Side-chain replacements in a nanobody against a reductase domain

The target is a reductase C-terminal domain-containing protein from Actinomycetes, possibly just one domain of it.

Target sequence: MCWGVHSTDQYDLGMEYTGYAEPGGYDRVVFRGDVAGREFIAFWLAGGKVLAGMNVNVWDVTDPIRELVRSGRPVDAERLADPAVPLGEL

Starting binder, a 117-residue nanobody: EVQLVESGGGLVQPGGSLRLSCAASGGTFYLNRVGWFRQAPGKEREFVAAILAIISYTAYADSVKGRFTISADNSKNTAYLQMNSLKPEDTAVYYCAKRFNRGPYDWGQGTLVTVSS

Structure prediction before any mutation:
């Protein structure tokens, strides 16, 4: 029981996944934030609508991601990728 | 019920190569962190490598960097560990594990790799 906890935490990502993008059910992935620095959100889109989001080492964003997914409304990919645009204003 | 099945272990001479596979039944495998761990006789289980394929994230233990490569085939729900330049100290039972979100790890039953000197 005591193995892997320290080693795994060292190499693991802090992440949450909201919504669901089936394999083959999305046409675009949009990144927001610092991918190389492992502090970003990834969004899976189909027809401009957000199917799912994954926040990596970015916290307290699941509510606005969930609203984007639930709403089903089209979003501008450029704005989605822009960290200067608040998630709640998309 | 989701199960992980490791395969590809065996006996190999030092300097040789083996490719391990970890197949998962069902689920959304490509969204999972999938990793390999190993346990040698009389030692604690240790991290070897991990992948989160959907964002192209990989990580390796220092002891295997440059010799081992983890990859995944999302269409087959399978992760692979290519082990090159094998050494006697790589002898261990290799375990596949996966984790979704902040959930618990699921473990396979292990596959034995023996590198004889």

The site spans strands and loops, including the target's Tyr11 to Tyr20 stretch, and mixes hydrophobic and charged side chains. Numbering is sequential along each chain, and residues are the binder's unless marked as the target's.

Effects on binding are judged by computer, so structures and outcomes alike are predicted, not measured. Each mutant is built on and compared with the baseline, the best design so far.

Q: Asn32 in CDR1 has no lasting target contact. Does the Asn32→Ser mutant hold on more tightly?

A: Seemingly not; its predicted grip is similar, and the baseline stays. Serine makes no lasting contact either, which may explain the tolerance.

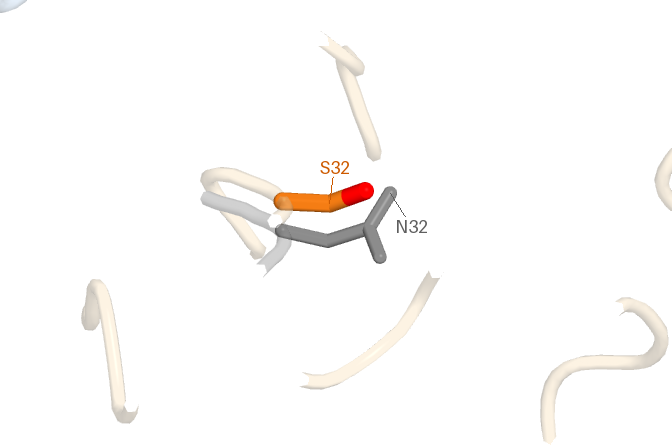
Asn32→Ser, old side chain gray and new orange; target residues, blue in other close-ups, are too distant to appear. Here and below, any dashes link polar atoms that lie close in one sampled model; the text counts only contacts that most of the models share.

Q: Asn101 in CDR3 touches target Glu16 and Tyr17, hydrogen-bonding to the latter's backbone. Would I regret ordering Asn101→Gly?

A: Probably; predicted binding gets worse. No reliable pose emerges, perhaps because nothing here makes up for asparagine's contacts.

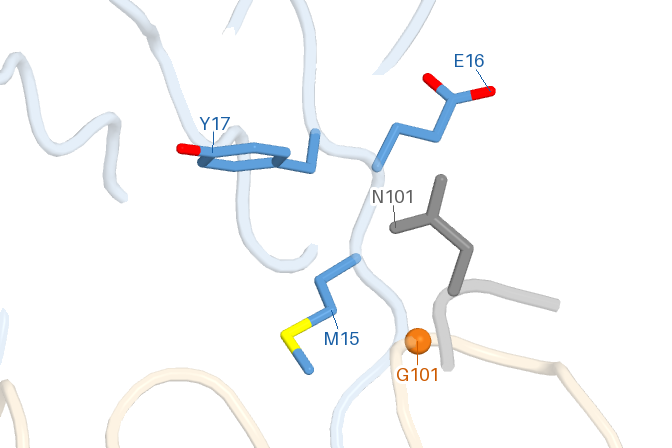
Asn101→Gly beside target Met15, Glu16 and Tyr17.

Q: Real talk, is Asn101→Arg, at that same spot by target Glu16 and Tyr17, bad news?

A: Yes, modelled binding suffers. The binder's placement is uncertain; arginine may be too long, despite the nearby negative charge.

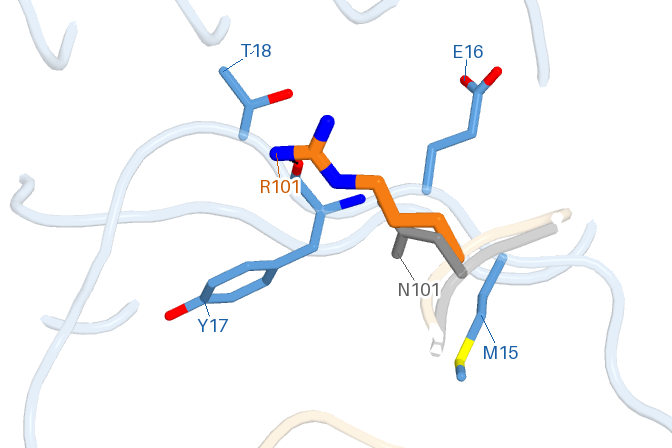
Asn101→Arg beside target Met15 through Thr18.

Q: Ala59 in CDR2 rests against target Tyr11. Does Ala59→Val tighten the hold?

A: Seemingly yes; predicted binding improves, and this becomes the baseline. Valine reaches target Tyr11, Leu13 and Arg38, probably filling space that alanine leaves empty. The pose shifts, bringing Arg33 and Leu52 against target Leu13, while Arg33 loses its salt bridge to target Asp12.

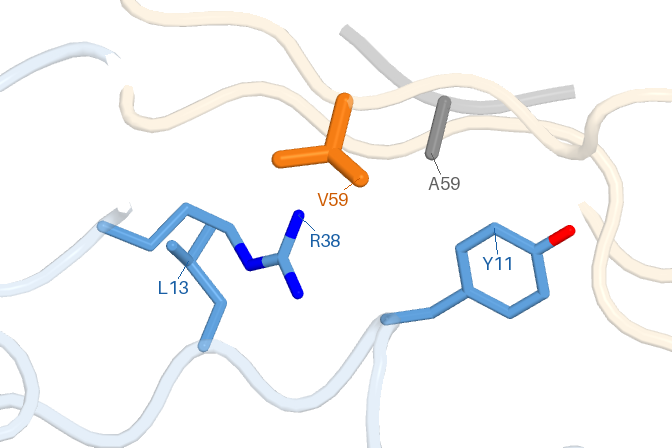
Ala59→Val with target Tyr11, Leu13 and Arg38.

Q: Ala50 in CDR2 has no consistent target contact. Is Ala50→Asn an order I'd regret?

A: Probably; computed binding weakens. Asparagine only grazes target Tyr11, and Leu52 moves off target Leu13. A larger, polar group may disturb the local packing.

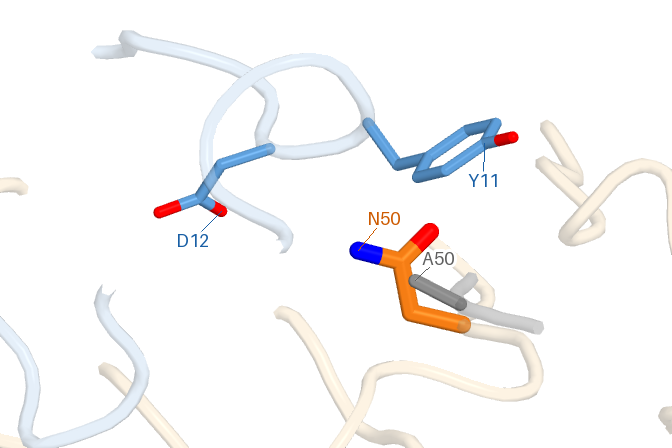
Ala50→Asn near target Tyr11 and Asp12.

Q: In CDR1, Arg33 touches target Leu13 and Met15, while Gly35 has no regular partner. Tyr57 in CDR2 meets target Leu13, Val35, Arg38 and Phe40. Are Arg33→Asn, Gly35→Asn and Tyr57→His together bad news?

A: Yes, predicted binding suffers. In a shifted pose, Asn33 touches target Met15, His57 hydrogen-bonds to target Arg38, and Asn35 remains unengaged. Reduced cover of target Leu13 may matter, but no single replacement can be blamed.

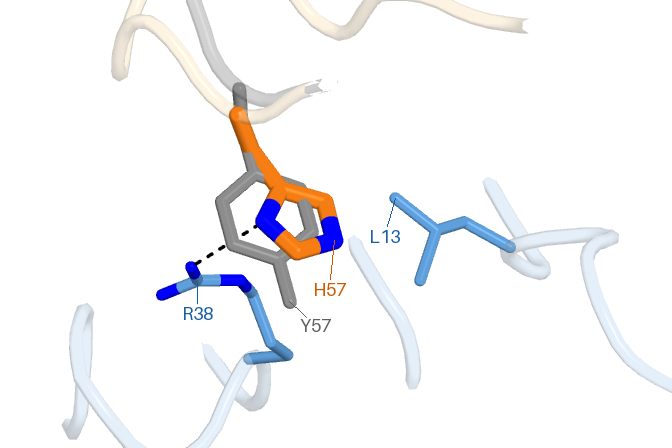
Tyr57→His with target Leu13 and Arg38, the old binder overlaid on the new pose.

Q: Leu52 in CDR2 lies against target Leu13. Does the Leu52→Pro mutant hold on more tightly?

A: Seemingly not; its modelled grip loosens greatly. No dependable pose is found, possibly because proline distorts the CDR2 backbone.

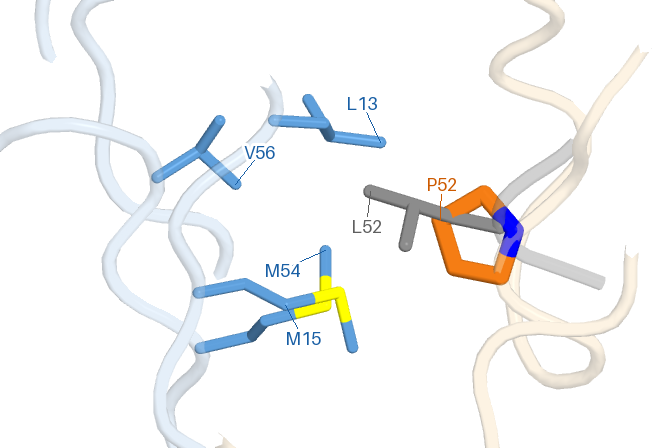
Leu52→Pro with target Leu13, Met15, Met54 and Val56.

Q: Leu52 touches target Leu13. In CDR3, Arg102 pairs with target Glu16 and touches target Trp59, while Tyr105 meets target Trp3. Would I regret combining Leu52→Met, Arg102→Leu and Tyr105→Lys?

A: Probably; predicted binding gets far worse, with no settled pose. Losing the salt bridge may contribute, though the three effects cannot be separated.

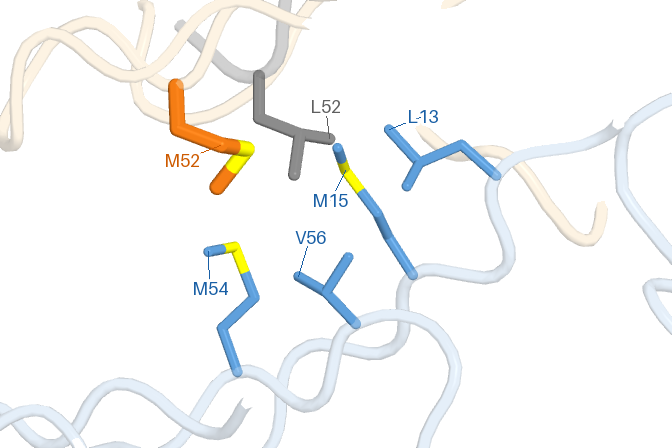
Leu52→Met with target Leu13, Met15, Met54 and Val56.

Q: Tyr57 contacts target Leu13, Val35, Arg38 and Phe40, and hydrogen-bonds to that valine's backbone. Honestly, is Tyr57→Val bad news?

A: No, the prediction is roughly neutral, and the baseline keeps tyrosine. Valine retains only target Phe40, while Leu52 gains target Val56, which may compensate.

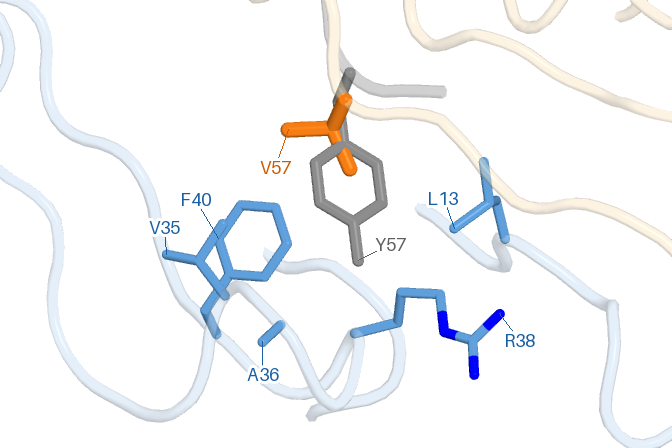
Tyr57→Val with target Leu13, Val35, Arg38 and Phe40.

Q: Val59 sits against target Tyr11, Leu13 and Arg38. Does Val59→Asp strengthen the grip?

A: Seemingly not; the predicted hold is far weaker, and the pose is unresolved. Burying a charge probably costs more than the target's arginine can repay.

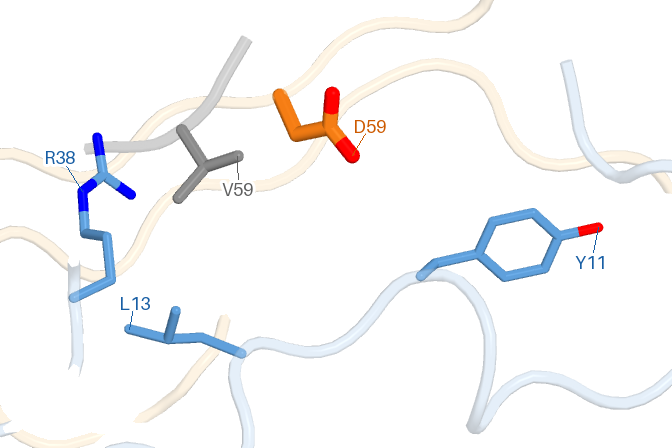
Val59→Asp with target Tyr11, Leu13 and Arg38.

Q: Tyr30 in CDR1 leans on target Pro23. Is Tyr30→Phe something I'd regret ordering?

A: Probably; computed binding falls sharply, with no trustworthy pose. Only a hydroxyl is removed, and the baseline's contacts do not explain the loss.

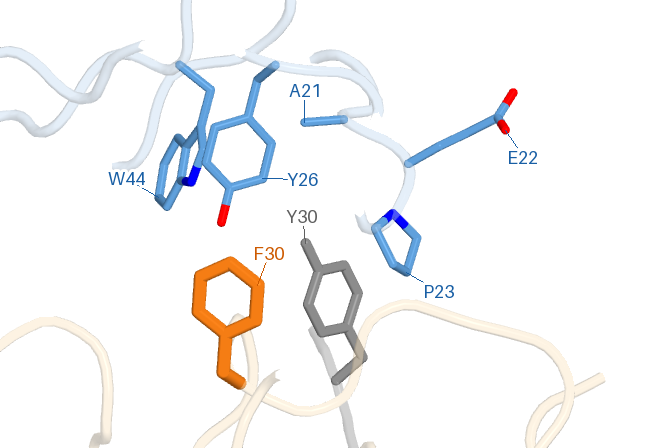
Tyr30→Phe near target Ala21, Pro23 and Tyr26.

Q: Leu31 in CDR1 touches target Tyr17 and Tyr20; Val59 meets target Tyr11, Leu13 and Arg38; Asn101 engages target Glu16 and Tyr17. Are Leu31→Phe, Val59→Ala and Asn101→Leu bad news?

A: Yes, predicted binding suffers badly, and no clear pose emerges. Undoing valine's gain and removing asparagine's hydrogen bond are plausible causes, neither isolated here.

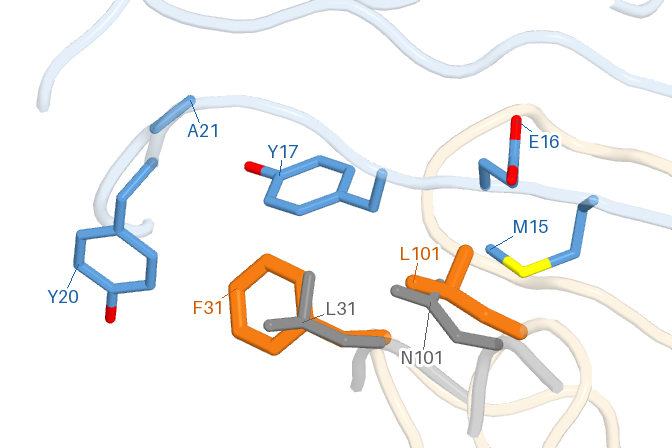
Leu31→Phe and Asn101→Leu overlaid on the earlier pose, near target Glu16, Tyr17 and Tyr20.

Q: Tyr30 still rests on target Pro23. Does the Tyr30→Lys mutant hold tighter?

A: Seemingly not; its modelled grip loosens. Lysine scarcely brushes the proline, although loss of the ring cannot be the whole story at this position, given phenylalanine's result.

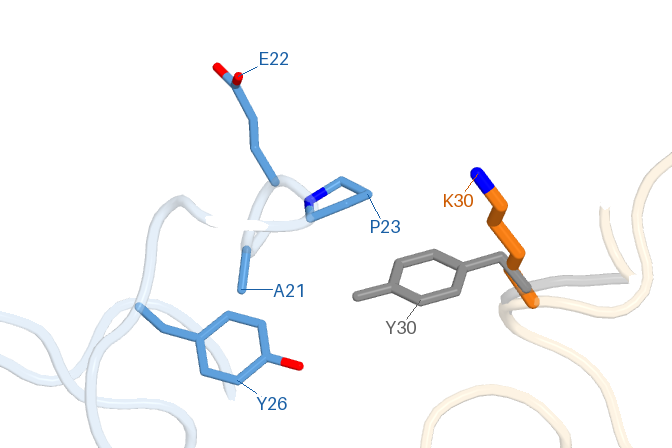
Tyr30→Lys near target Ala21, Glu22, Pro23 and Tyr26.

Q: Leu31 touches target Tyr17 and Tyr20, Phe100 in CDR3 now lacks a stable contact, and Asn101 engages target Glu16 and Tyr17. Would I regret ordering Leu31→Phe, Phe100→Tyr and Asn101→Gly together?

A: No, predicted binding improves greatly, and all three enter the baseline. The pose shifts, with Phe31 against the same two tyrosines. Tyr100 contacts target Met15 and Glu16 and hydrogen-bonds to the backbone of target Tyr17, while Gly101 bonds backbone to backbone with target Met15.

Glycine alone is unfavorable in the starting design. It may fit here because Tyr100 takes over asparagine's role, but the credit belongs to the combination.

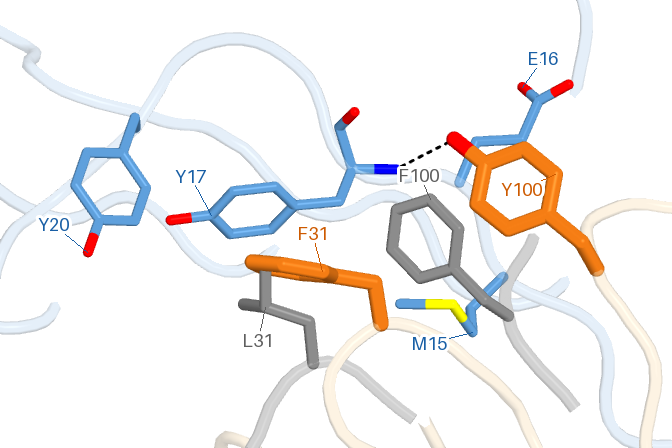
Leu31→Phe and Phe100→Tyr with target Met15, Glu16, Tyr17 and Tyr20.

Q: Arg102 now lies against target Trp59 and forms a salt bridge with target Asp60. Real talk, is Arg102→Gly bad news?

A: Yes, computed binding suffers heavily. The pose is uncertain, and glycine presumably replaces neither the packing nor the charge.

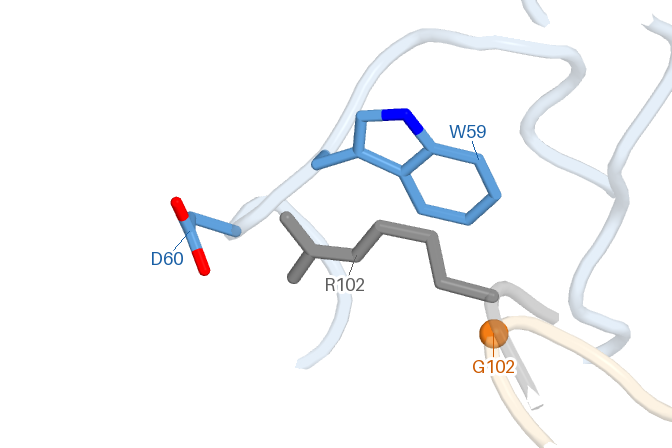
Arg102→Gly overlaid on the earlier pose, beside target Trp59 and Asp60.

Q: Leu52 now nestles among target Leu13, Met15 and Val56. Does Leu52→Gly tighten the hold?

A: Seemingly not; the predicted grip is far looser, with no reliable placement. Removing the side chain probably leaves a hydrophobic gap.

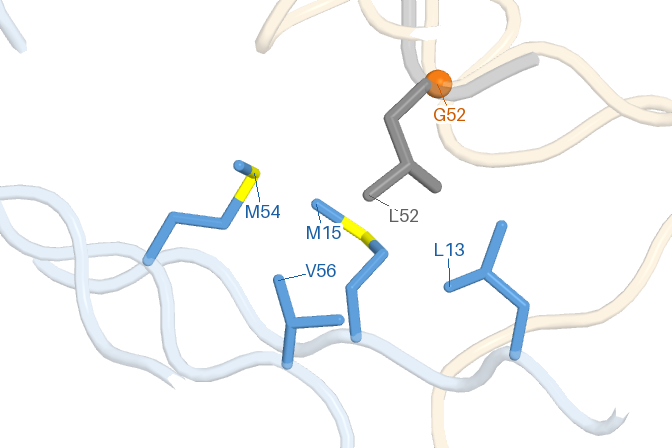
Leu52→Gly overlaid on the earlier pose, with target Leu13, Met15, Met54 and Val56.

Q: Arg99 in CDR3 forms a salt bridge with target Asp12. Would I regret Arg99→Tyr?

A: Probably; modelled binding gets much worse. Tyrosine only skims target Leu13, Gly14 and Met15, apparently a poor exchange for the charge pair.

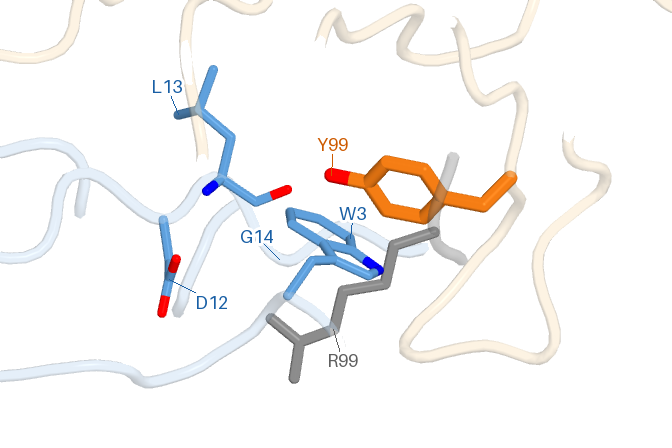
Arg99→Tyr near target Trp3, Asp12, Leu13 and Gly14.

Q: Arg33 now touches only target Leu13. Frankly, is Arg33→Val bad news?

A: No, good news: predicted binding rises, and valine joins the baseline. It contacts target Leu13 and Gly14, and Arg99 gains a hydrogen bond to that leucine's backbone. A compact, uncharged side chain may give Arg99 room.

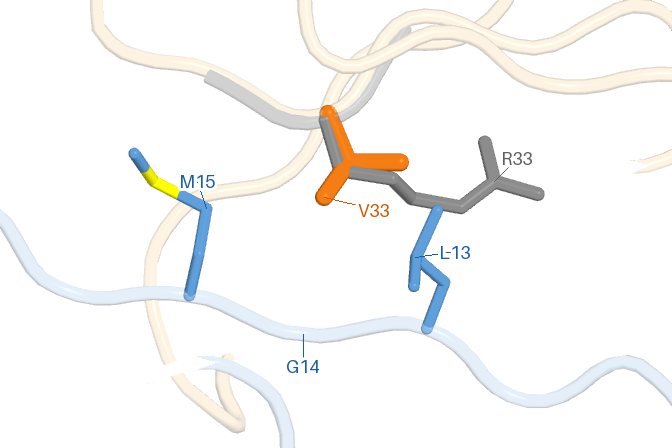
Arg33→Val with target Leu13, Gly14 and Met15.

Q: Leu52 still contacts target Leu13, Met15 and Val56. Does the Leu52→Tyr mutant hold on more tightly?

A: Seemingly not; its predicted grip loosens greatly. Tyrosine keeps those partners and adds a hydrogen bond to the backbone of target Gly14, but framework Ala61 and Asp62 lose target Tyr11. The larger ring may pry that edge away.

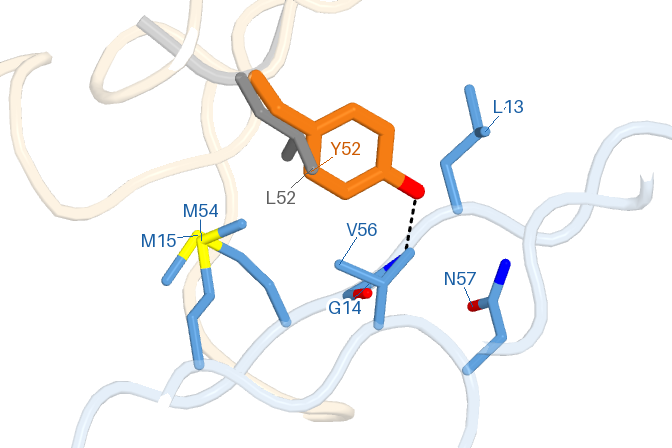
Leu52→Tyr with target Leu13, Gly14, Met15 and Val56.

The best design carries Leu31→Phe, Arg33→Val, Ala59→Val, Phe100→Tyr and Asn101→Gly, and is predicted to bind far better than the start.

Final sequence: EVQLVESGGGLVQPGGSLRLSCAASGGTFYFNVVGWFRQAPGKEREFVAAILAIISYTVYADSVKGRFTISADNSKNTAYLQMNSLKPEDTAVYYCAKRYGRGPYDWGQGTLVTVSS

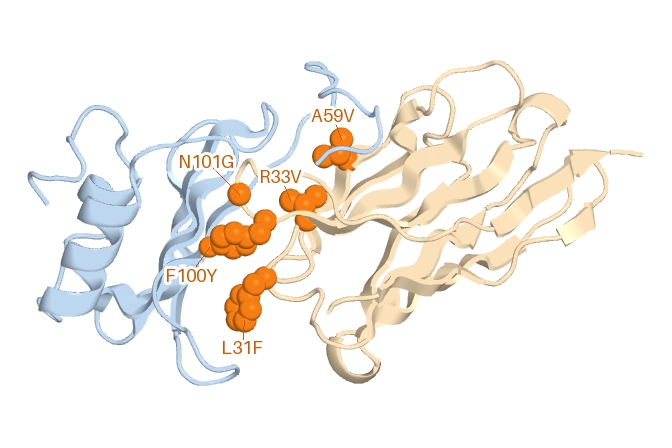
The final complex, target pale blue and binder pale orange, with side chains that differ from the start as orange spheres.

Against this target, the predictions favor a hydrophobic center of moderately sized side chains: Val33 and Leu52 around target Leu13, and Val59 against target Tyr11 and Arg38. Ile54 and Ile55 extend the packing to target Trp44, and the framework meets target Tyr11, though these binder positions are untested.

Along target Met15 to Tyr20, they favor Phe31, Tyr100 and Gly101 as a set, combining aromatic packing with hydrogen bonds to the target's backbone. They also favor keeping Arg99 and Arg102 opposite target Asp12 and Asp60, and keeping Tyr30 for reasons that remain unclear. Serine at 32 and valine at 57 appear tolerated.

The predictions argue against proline, glycine or tyrosine at 52, aspartate at 59, asparagine at 50, losing the arginine at 99 or 102, and replacing Asn101 without another residue to take over its hydrogen bond.